Engineer: The target is an RNA 2',3'-cyclic phosphodiesterase from Caldicellulosiruptor. Its site mixes aromatic rings with charged side chains, so a binder must cover greasy surface without stranding charges away from water. How does a 68-residue helical minibinder approach that?

The target sequence: MRTFIGIDFPKSLKEQIVEVQSFLKSISKKGRWKYIDNFHLTLKFLGEIEYEKVEKIRQALEKNLKDFSRFSLKISSCGYFKGHGNLRVVYLKPDGNLEKLNTLFSLVEDAMAEVGFEREKREYTPHITIAQDVVLNEPFENFQKFVESFSFDEIPIEKVILFLSEEIDRKRVYTPIFDIELV

The starting binder: MDFLEFLKKMSKSEWFQRNSKEFREEFYDIKESLENAESEEERDELESVAEAYLFENLPFEFWEEFNF

Analyst: Mainly through its third and fourth helices, which lie against the target's strands and loops. All structures and binding outcomes here are computed, not measured.

Engineer: The first design has Y53→E and E56→Q, in helix 4. Binder Y53 rests against target R88, V89 and Q132, and E56 against target R172. If built, would it beat the starting sequence?

Analyst: Probably not; it would fall far short. No reliable bound pose emerges. Losing the tyrosine's broad contact is a plausible cause, but the swaps can't be separated.

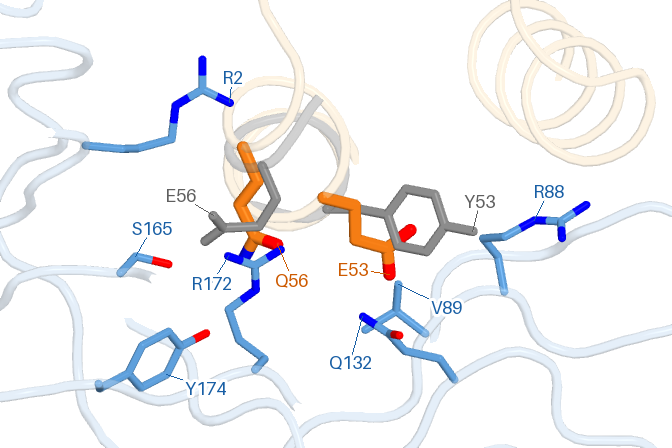
Y53→E and E56→Q overlaid on the earlier pose near target R88, V89, Q132 and R172, with old side chains gray, new ones orange and target residues blue. Dashes in these pictures mark polar contacts in a single prediction; the discussion ignores those that don't recur across predictions.

Engineer: Binder E51 touches target F45 and pairs with R122, near the like-charged E120, while binder W63 has no steady partner. Do E51→A and W63→Q improve, impair or maintain binding?

Analyst: They likely maintain it, so neither is kept. A51 only grazes F45 and R122, Q63 meets target R2, and binder L58 loses its backbone hydrogen bond to R2. The E51 salt bridge seems dispensable, unless Q63 compensates.

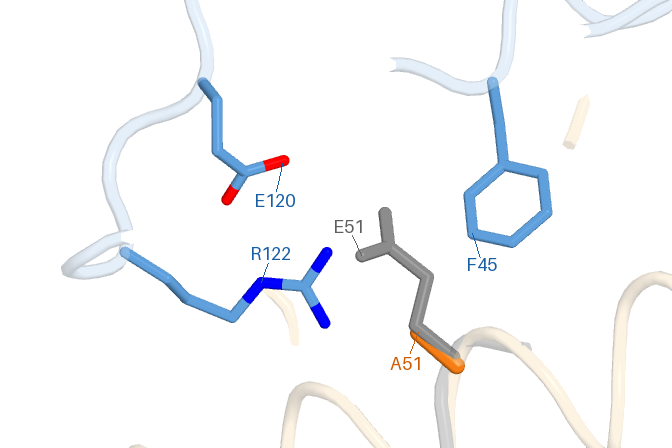
E51→A beside target F45, E120 and R122.

Engineer: Binder A52, in helix 4, sits against target F45. Does A52→K strengthen the hold?

Analyst: No, predicted binding gets far weaker, and the complex can't be placed with confidence. Lysine's length, its positive charge or both may suit this spot poorly.

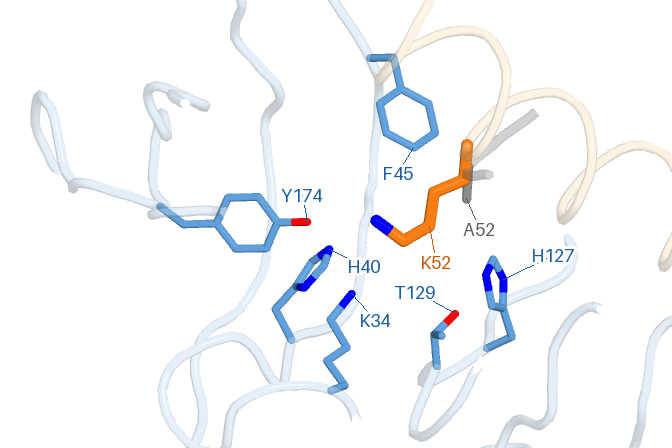
A52→K overlaid on the earlier pose among target K34, H40, F45 and H127.

Engineer: In helix 3, binder I30 and L34 both lean on target F81. Are I30→K and L34→Y expected to enhance or reduce affinity?

Analyst: They are expected to reduce it, with no dependable pose. A charge and a bulkier ring probably disturb the aliphatic cover over F81, though either could be responsible.

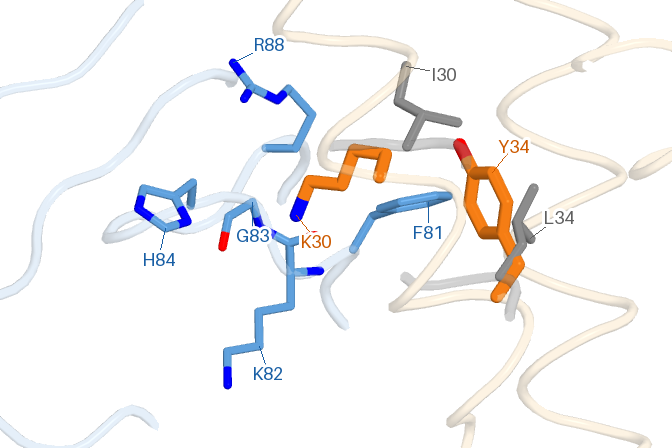
I30→K and L34→Y overlaid on the earlier pose near target F81, K82 and R88.

Engineer: Binder S33 touches target F81 and hydrogen-bonds to the K82 backbone, and binder E51 pairs with target R122. How should a design with S33→E and E51→Q rank against the parent sequence, our best so far?

Analyst: Above it in predicted binding, so both swaps carry forward. E33 keeps the F81 contact and forms a salt bridge with K82. Q51 stays on target F45 and hydrogen-bonds to R122, though binder E47 loses its backbone bond there. The gain may come from the new pairing, from removing a negative charge near target E120, or both.

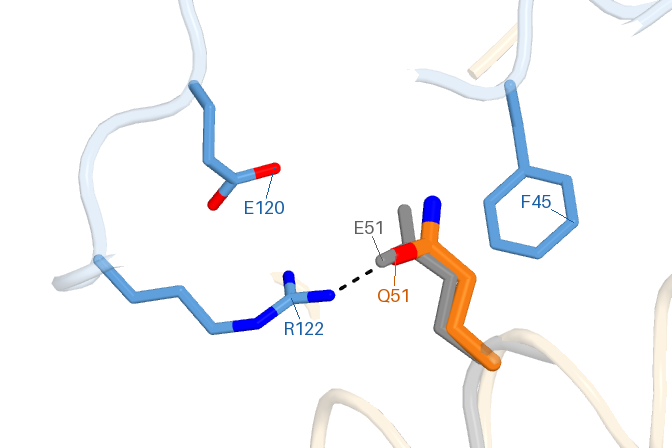
E51→Q with target F45, E120 and R122.

Engineer: Take A52→E and F66→Y. Binder A52 touches target F45, and F66, in a loop, has no stable contact. Would this design beat the new parent sequence?

Analyst: Probably not; they'd be even, and the parent sequence stands. E52 lies against target F45 and H127 and hydrogen-bonds to H40, H127 and T129. A long side chain can fit, so lysine's trouble was more likely its charge. The new bonds may only repay the cost of stripping water from glutamate.

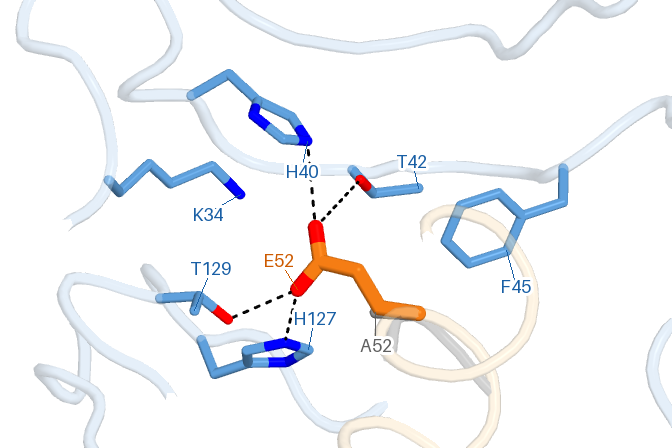
A52→E among target H40, F45, H127 and T129.

Engineer: Binder E33 pairs with target K82, and binder W63 now touches target R2. What is your estimate for E33→Q with W63→F?

Analyst: Binding is likely maintained, and neither swap is adopted. Q33 still touches target F81 and K82, trading the salt bridge for a hydrogen bond to the K82 backbone, and F63 stays on R2. Position 33 apparently doesn't require a charge.

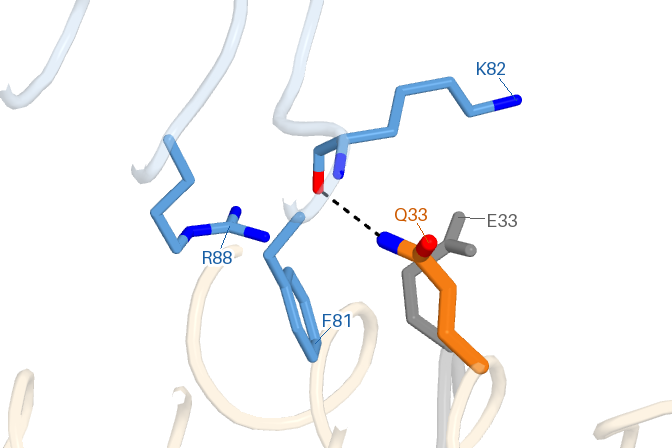
E33→Q near target F81, K82 and R88.

Engineer: Binder I30 lies against target F81 and R88. Does I30→V tighten the binder's grip?

Analyst: No, modelled binding is far weaker, with no trustworthy pose. Valine is just one carbon smaller, which suggests that this contact depends on isoleucine's reach and shape as well as its greasiness.

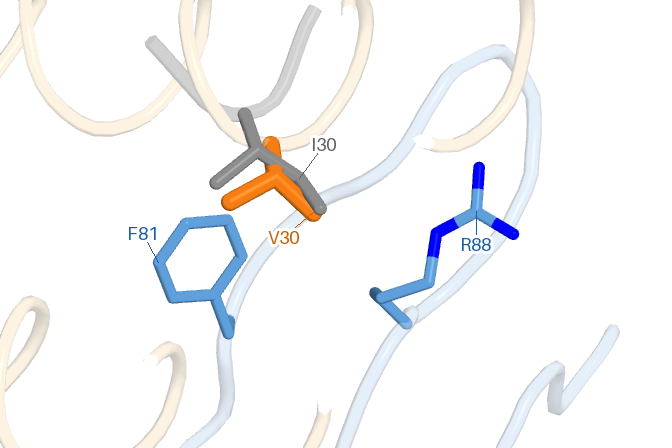
I30→V beside target F81 and R88.

Engineer: Binder L34 touches target F81, and binder D44 sits near the like-charged target E123. Should L34→R with D44→L raise or lower affinity?

Analyst: The pair is expected to lower it. L44 meets target R122, but R34 finds no steady partner, and binder A50 also leaves F81. Uncovering that ring may outweigh any relief of charge repulsion.

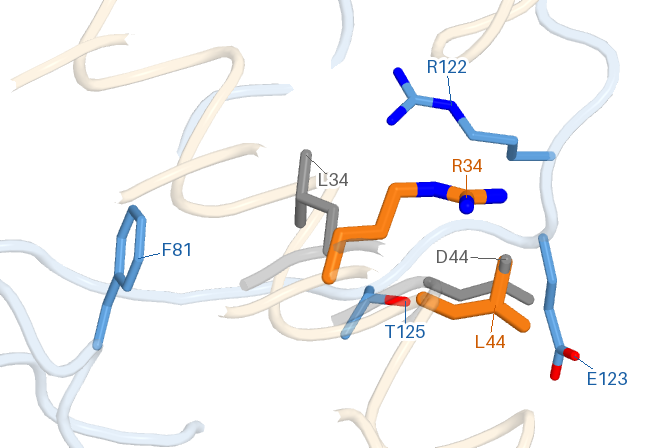
D44→L and L34→R with target F81, R122 and E123.

Engineer: Binder E45 hydrogen-bonds to target Y91 and pairs with K93. Binder V49 nestles among target F81, V89, Y91 and H127. Where does a design with E45→A and V49→N rank?

Analyst: Far below the parent sequence in the predictions, without a credible pose. Alanine can't make those polar bonds, and asparagine brings an amide into a largely hydrophobic cluster. Either could account for the drop.

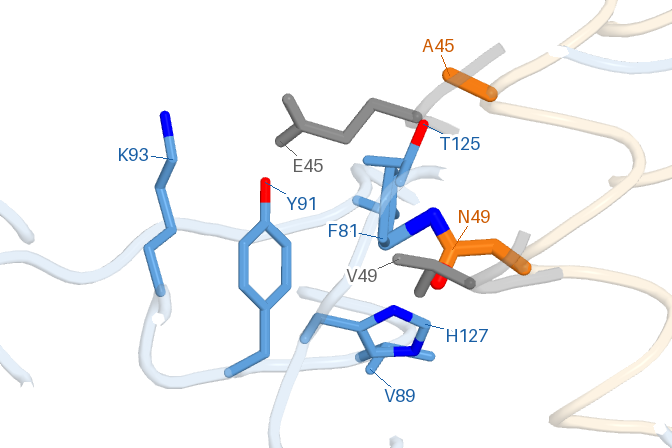
V49→N and E45→A among target F81, V89, Y91, K93 and H127.

Engineer: Now E33→D and E47→R. Binder E33 pairs with target K82, and binder E47 rests along target R122. If built, would this outdo the parent sequence?

Analyst: Probably not; it would trail by a wide margin. The shorter D33 leaves K82 and pairs with target R88. R47 pairs with target E120 but puts a positive charge beside R122. That repulsion or the lost K82 contact may cost more than the new salt bridges return.

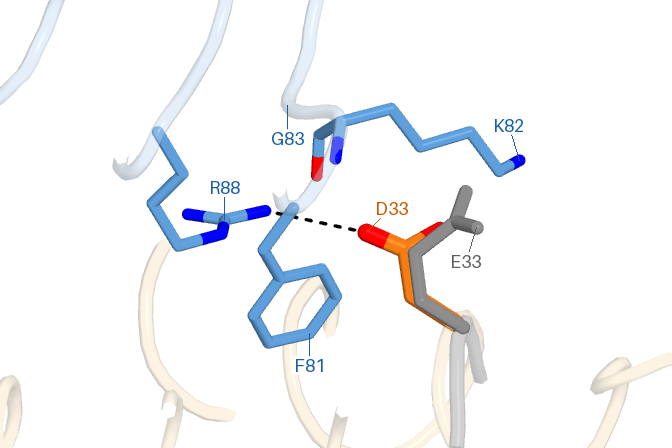
E33→D near target F81, K82 and R88.

Engineer: Binder E26, in helix 3, forms a salt bridge with target R88, and binder D44 lies near target E123. Do E26→Y and D44→G help, hurt or preserve binding?

Analyst: They likely hurt it. Y26 lies on R88 and hydrogen-bonds to target D133, while G44 just brushes target T125. Binder I30 and Y53 lose R88, and binder L34 loses target F81. The missing salt bridge could matter, as could glycine's tendency to loosen a helix.

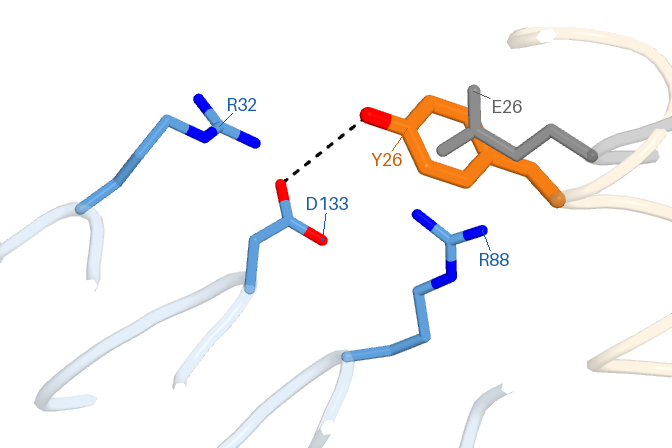
E26→Y with target R32, R88 and D133.

Engineer: In helix 4, binder S48 hydrogen-bonds to the target's T125 backbone, and binder N57 to target R32 and Q132. Do S48→N and N57→D strengthen the hold?

Analyst: No, computed binding weakens. N48 bonds to the target's E123 backbone instead, D57 has no lasting contact, and binder E56 loses its links to target K34 and Q132. Disruption of this polar network is a reasonable explanation, though neither swap is isolated.

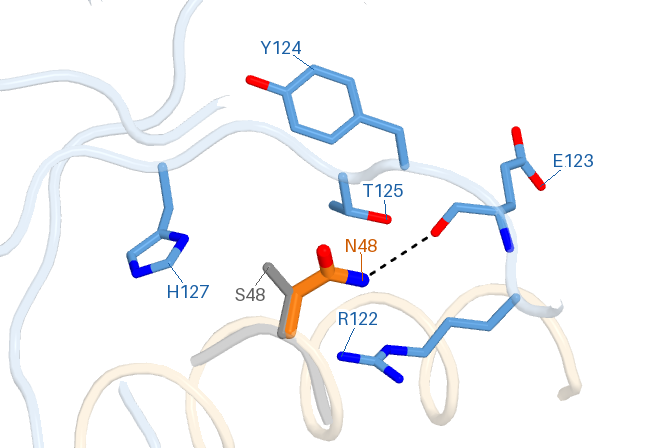
S48→N near target E123, Y124 and T125.

Engineer: Binder L46 touches target F81. Binder F55 contacts target R2, F4 and F45, with a backbone hydrogen bond to R2. Are L46→K and F55→W expected to enhance or reduce affinity?

Analyst: They are expected to enhance it, and both join the parent sequence. K46 still touches F81, presumably through its hydrocarbon stem. W55 keeps R2 and F45 and exchanges F4 for target G47, while binder D44 gains contacts with target R122 and the E123 backbone. The larger ring may fit better, but the credit can't be divided.

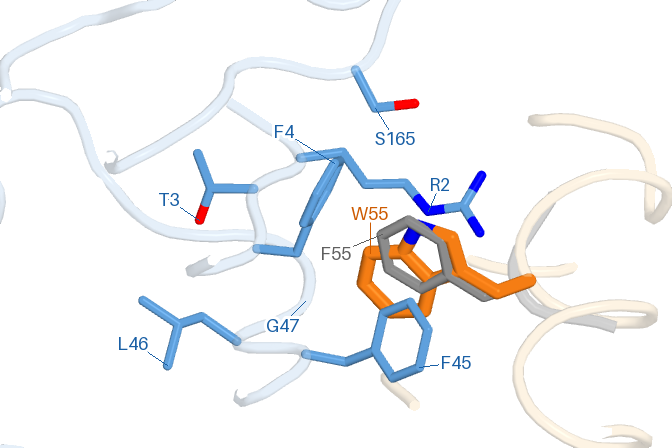
F55→W among target R2, F4, F45 and G47.

Engineer: Binder F60, in helix 5, only skims target E48. How should F60→S rank against this parent sequence?

Analyst: Above it, by prediction, so the swap is kept. S60 has no steady contact, but binder N67 gains a hydrogen bond to the E48 backbone, while binder W55 loses its bond to target R2. Removing an underused ring may let the binder's tail settle, though the contacts don't fully explain the gain.

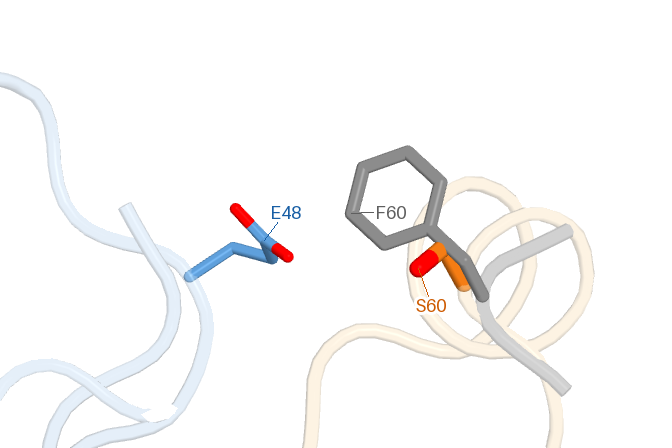
F60→S beside target E48.

Engineer: Consider E26→Y alone. Binder E26 touches and pairs with target R88, close to the like-charged D133. Would that design beat the parent sequence?

Analyst: Probably not; it would fall short. Y26 touches R88 without a salt bridge, and binder L34 again loses target F81. Although binder D29 picks up a pairing with R88, glutamate appears to serve position 26 better than a ring does.

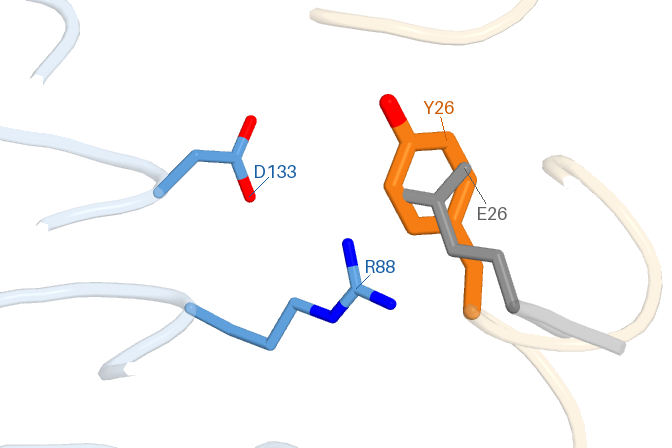
E26→Y beside target R88 and D133.

Engineer: Binder K46 lies against target F81. Does K46→E improve, impair or maintain binding?

Analyst: It likely impairs it. E46 still touches F81, and contacts around target R88 shuffle, offering no clear cause. Glutamate's shorter hydrocarbon stem might cover the ring less well, or another acid might strain an already acidic helix.

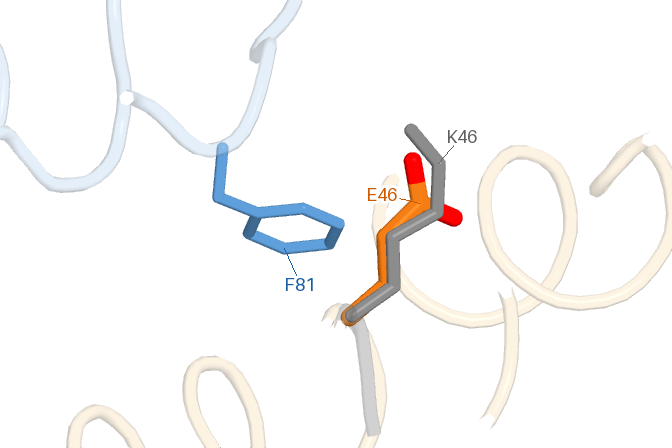
K46→E beside target F81.

Engineer: Binder D44 now touches target R122 and hydrogen-bonds with E123 and T125. Binder N67, in the tail, bonds to the target's E48 backbone. Do D44→N and N67→K strengthen binding?

Analyst: No, it is predicted to weaken. N44 keeps only the R122 contact, and K67 has no steady partner. Lost hydrogen bonds at either position may be responsible.

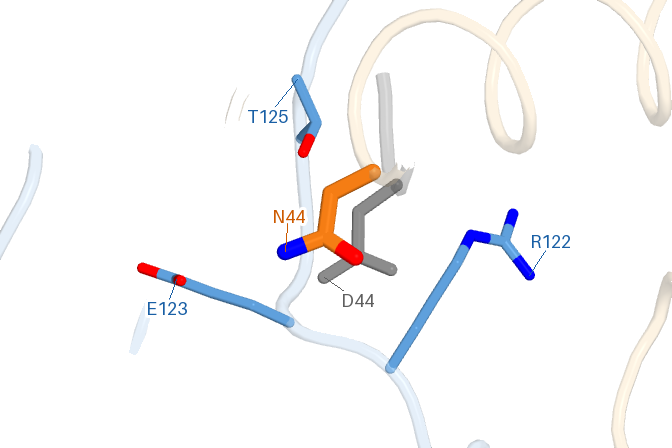
D44→N near target R122, E123 and T125.

Engineer: Which design comes out best overall?

Analyst: The one carrying S33→E, L46→K, E51→Q, F55→W and F60→S. Its predicted binding is far better than the start's, and its interface is modelled with confidence.

Its sequence: MDFLEFLKKMSKSEWFQRNSKEFREEFYDIKEELENAESEEERDEKESVAQAYLWENLPSEFWEEFNF

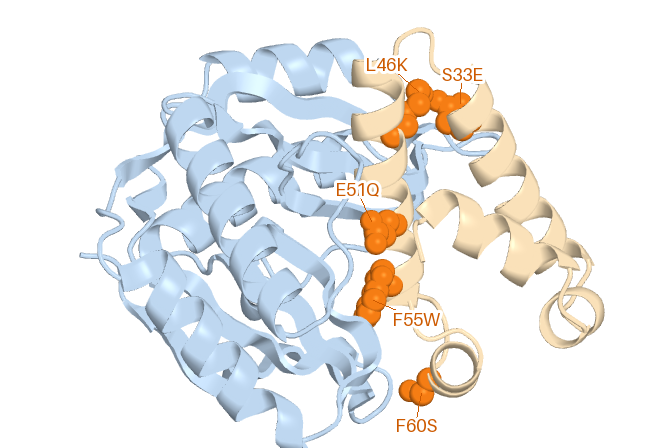
The whole final complex, with the target pale blue, the binder pale orange and side chains that differ from the start as orange spheres.

Engineer: So what does this target want from a binder?

Analyst: The predictions favor a closely fitted hydrophobic center. Binder I30, L34 and V49 cover target F81, joined by position 46, where lysine does better than glutamate. Binder Y53 supplies a ring against target R88 and V89, and W55 another against target R2 and F45. Alanine is enough at binder position 52, and serine beats phenylalanine at 60.

Around that center, they favor well-placed polar groups: acids at binder 26 and 45 for target R88 and K93, glutamate or glutamine at 33 beside target K82, and glutamine at 51 for target R122. Binder D44, S48, N57 and N67 supply further hydrogen bonds.

Single swaps in the binder argue against valine at 30, lysine at 52, tyrosine at 26 and glutamate at 46. Paired swaps warn, less specifically, against charged or polar replacements at 30, 34, 49 and 53, and against aspartate at 33 together with arginine at 47. Extra hydrogen bonds or salt bridges don't by themselves ensure better predicted binding, and the favored designs all keep target F81 covered.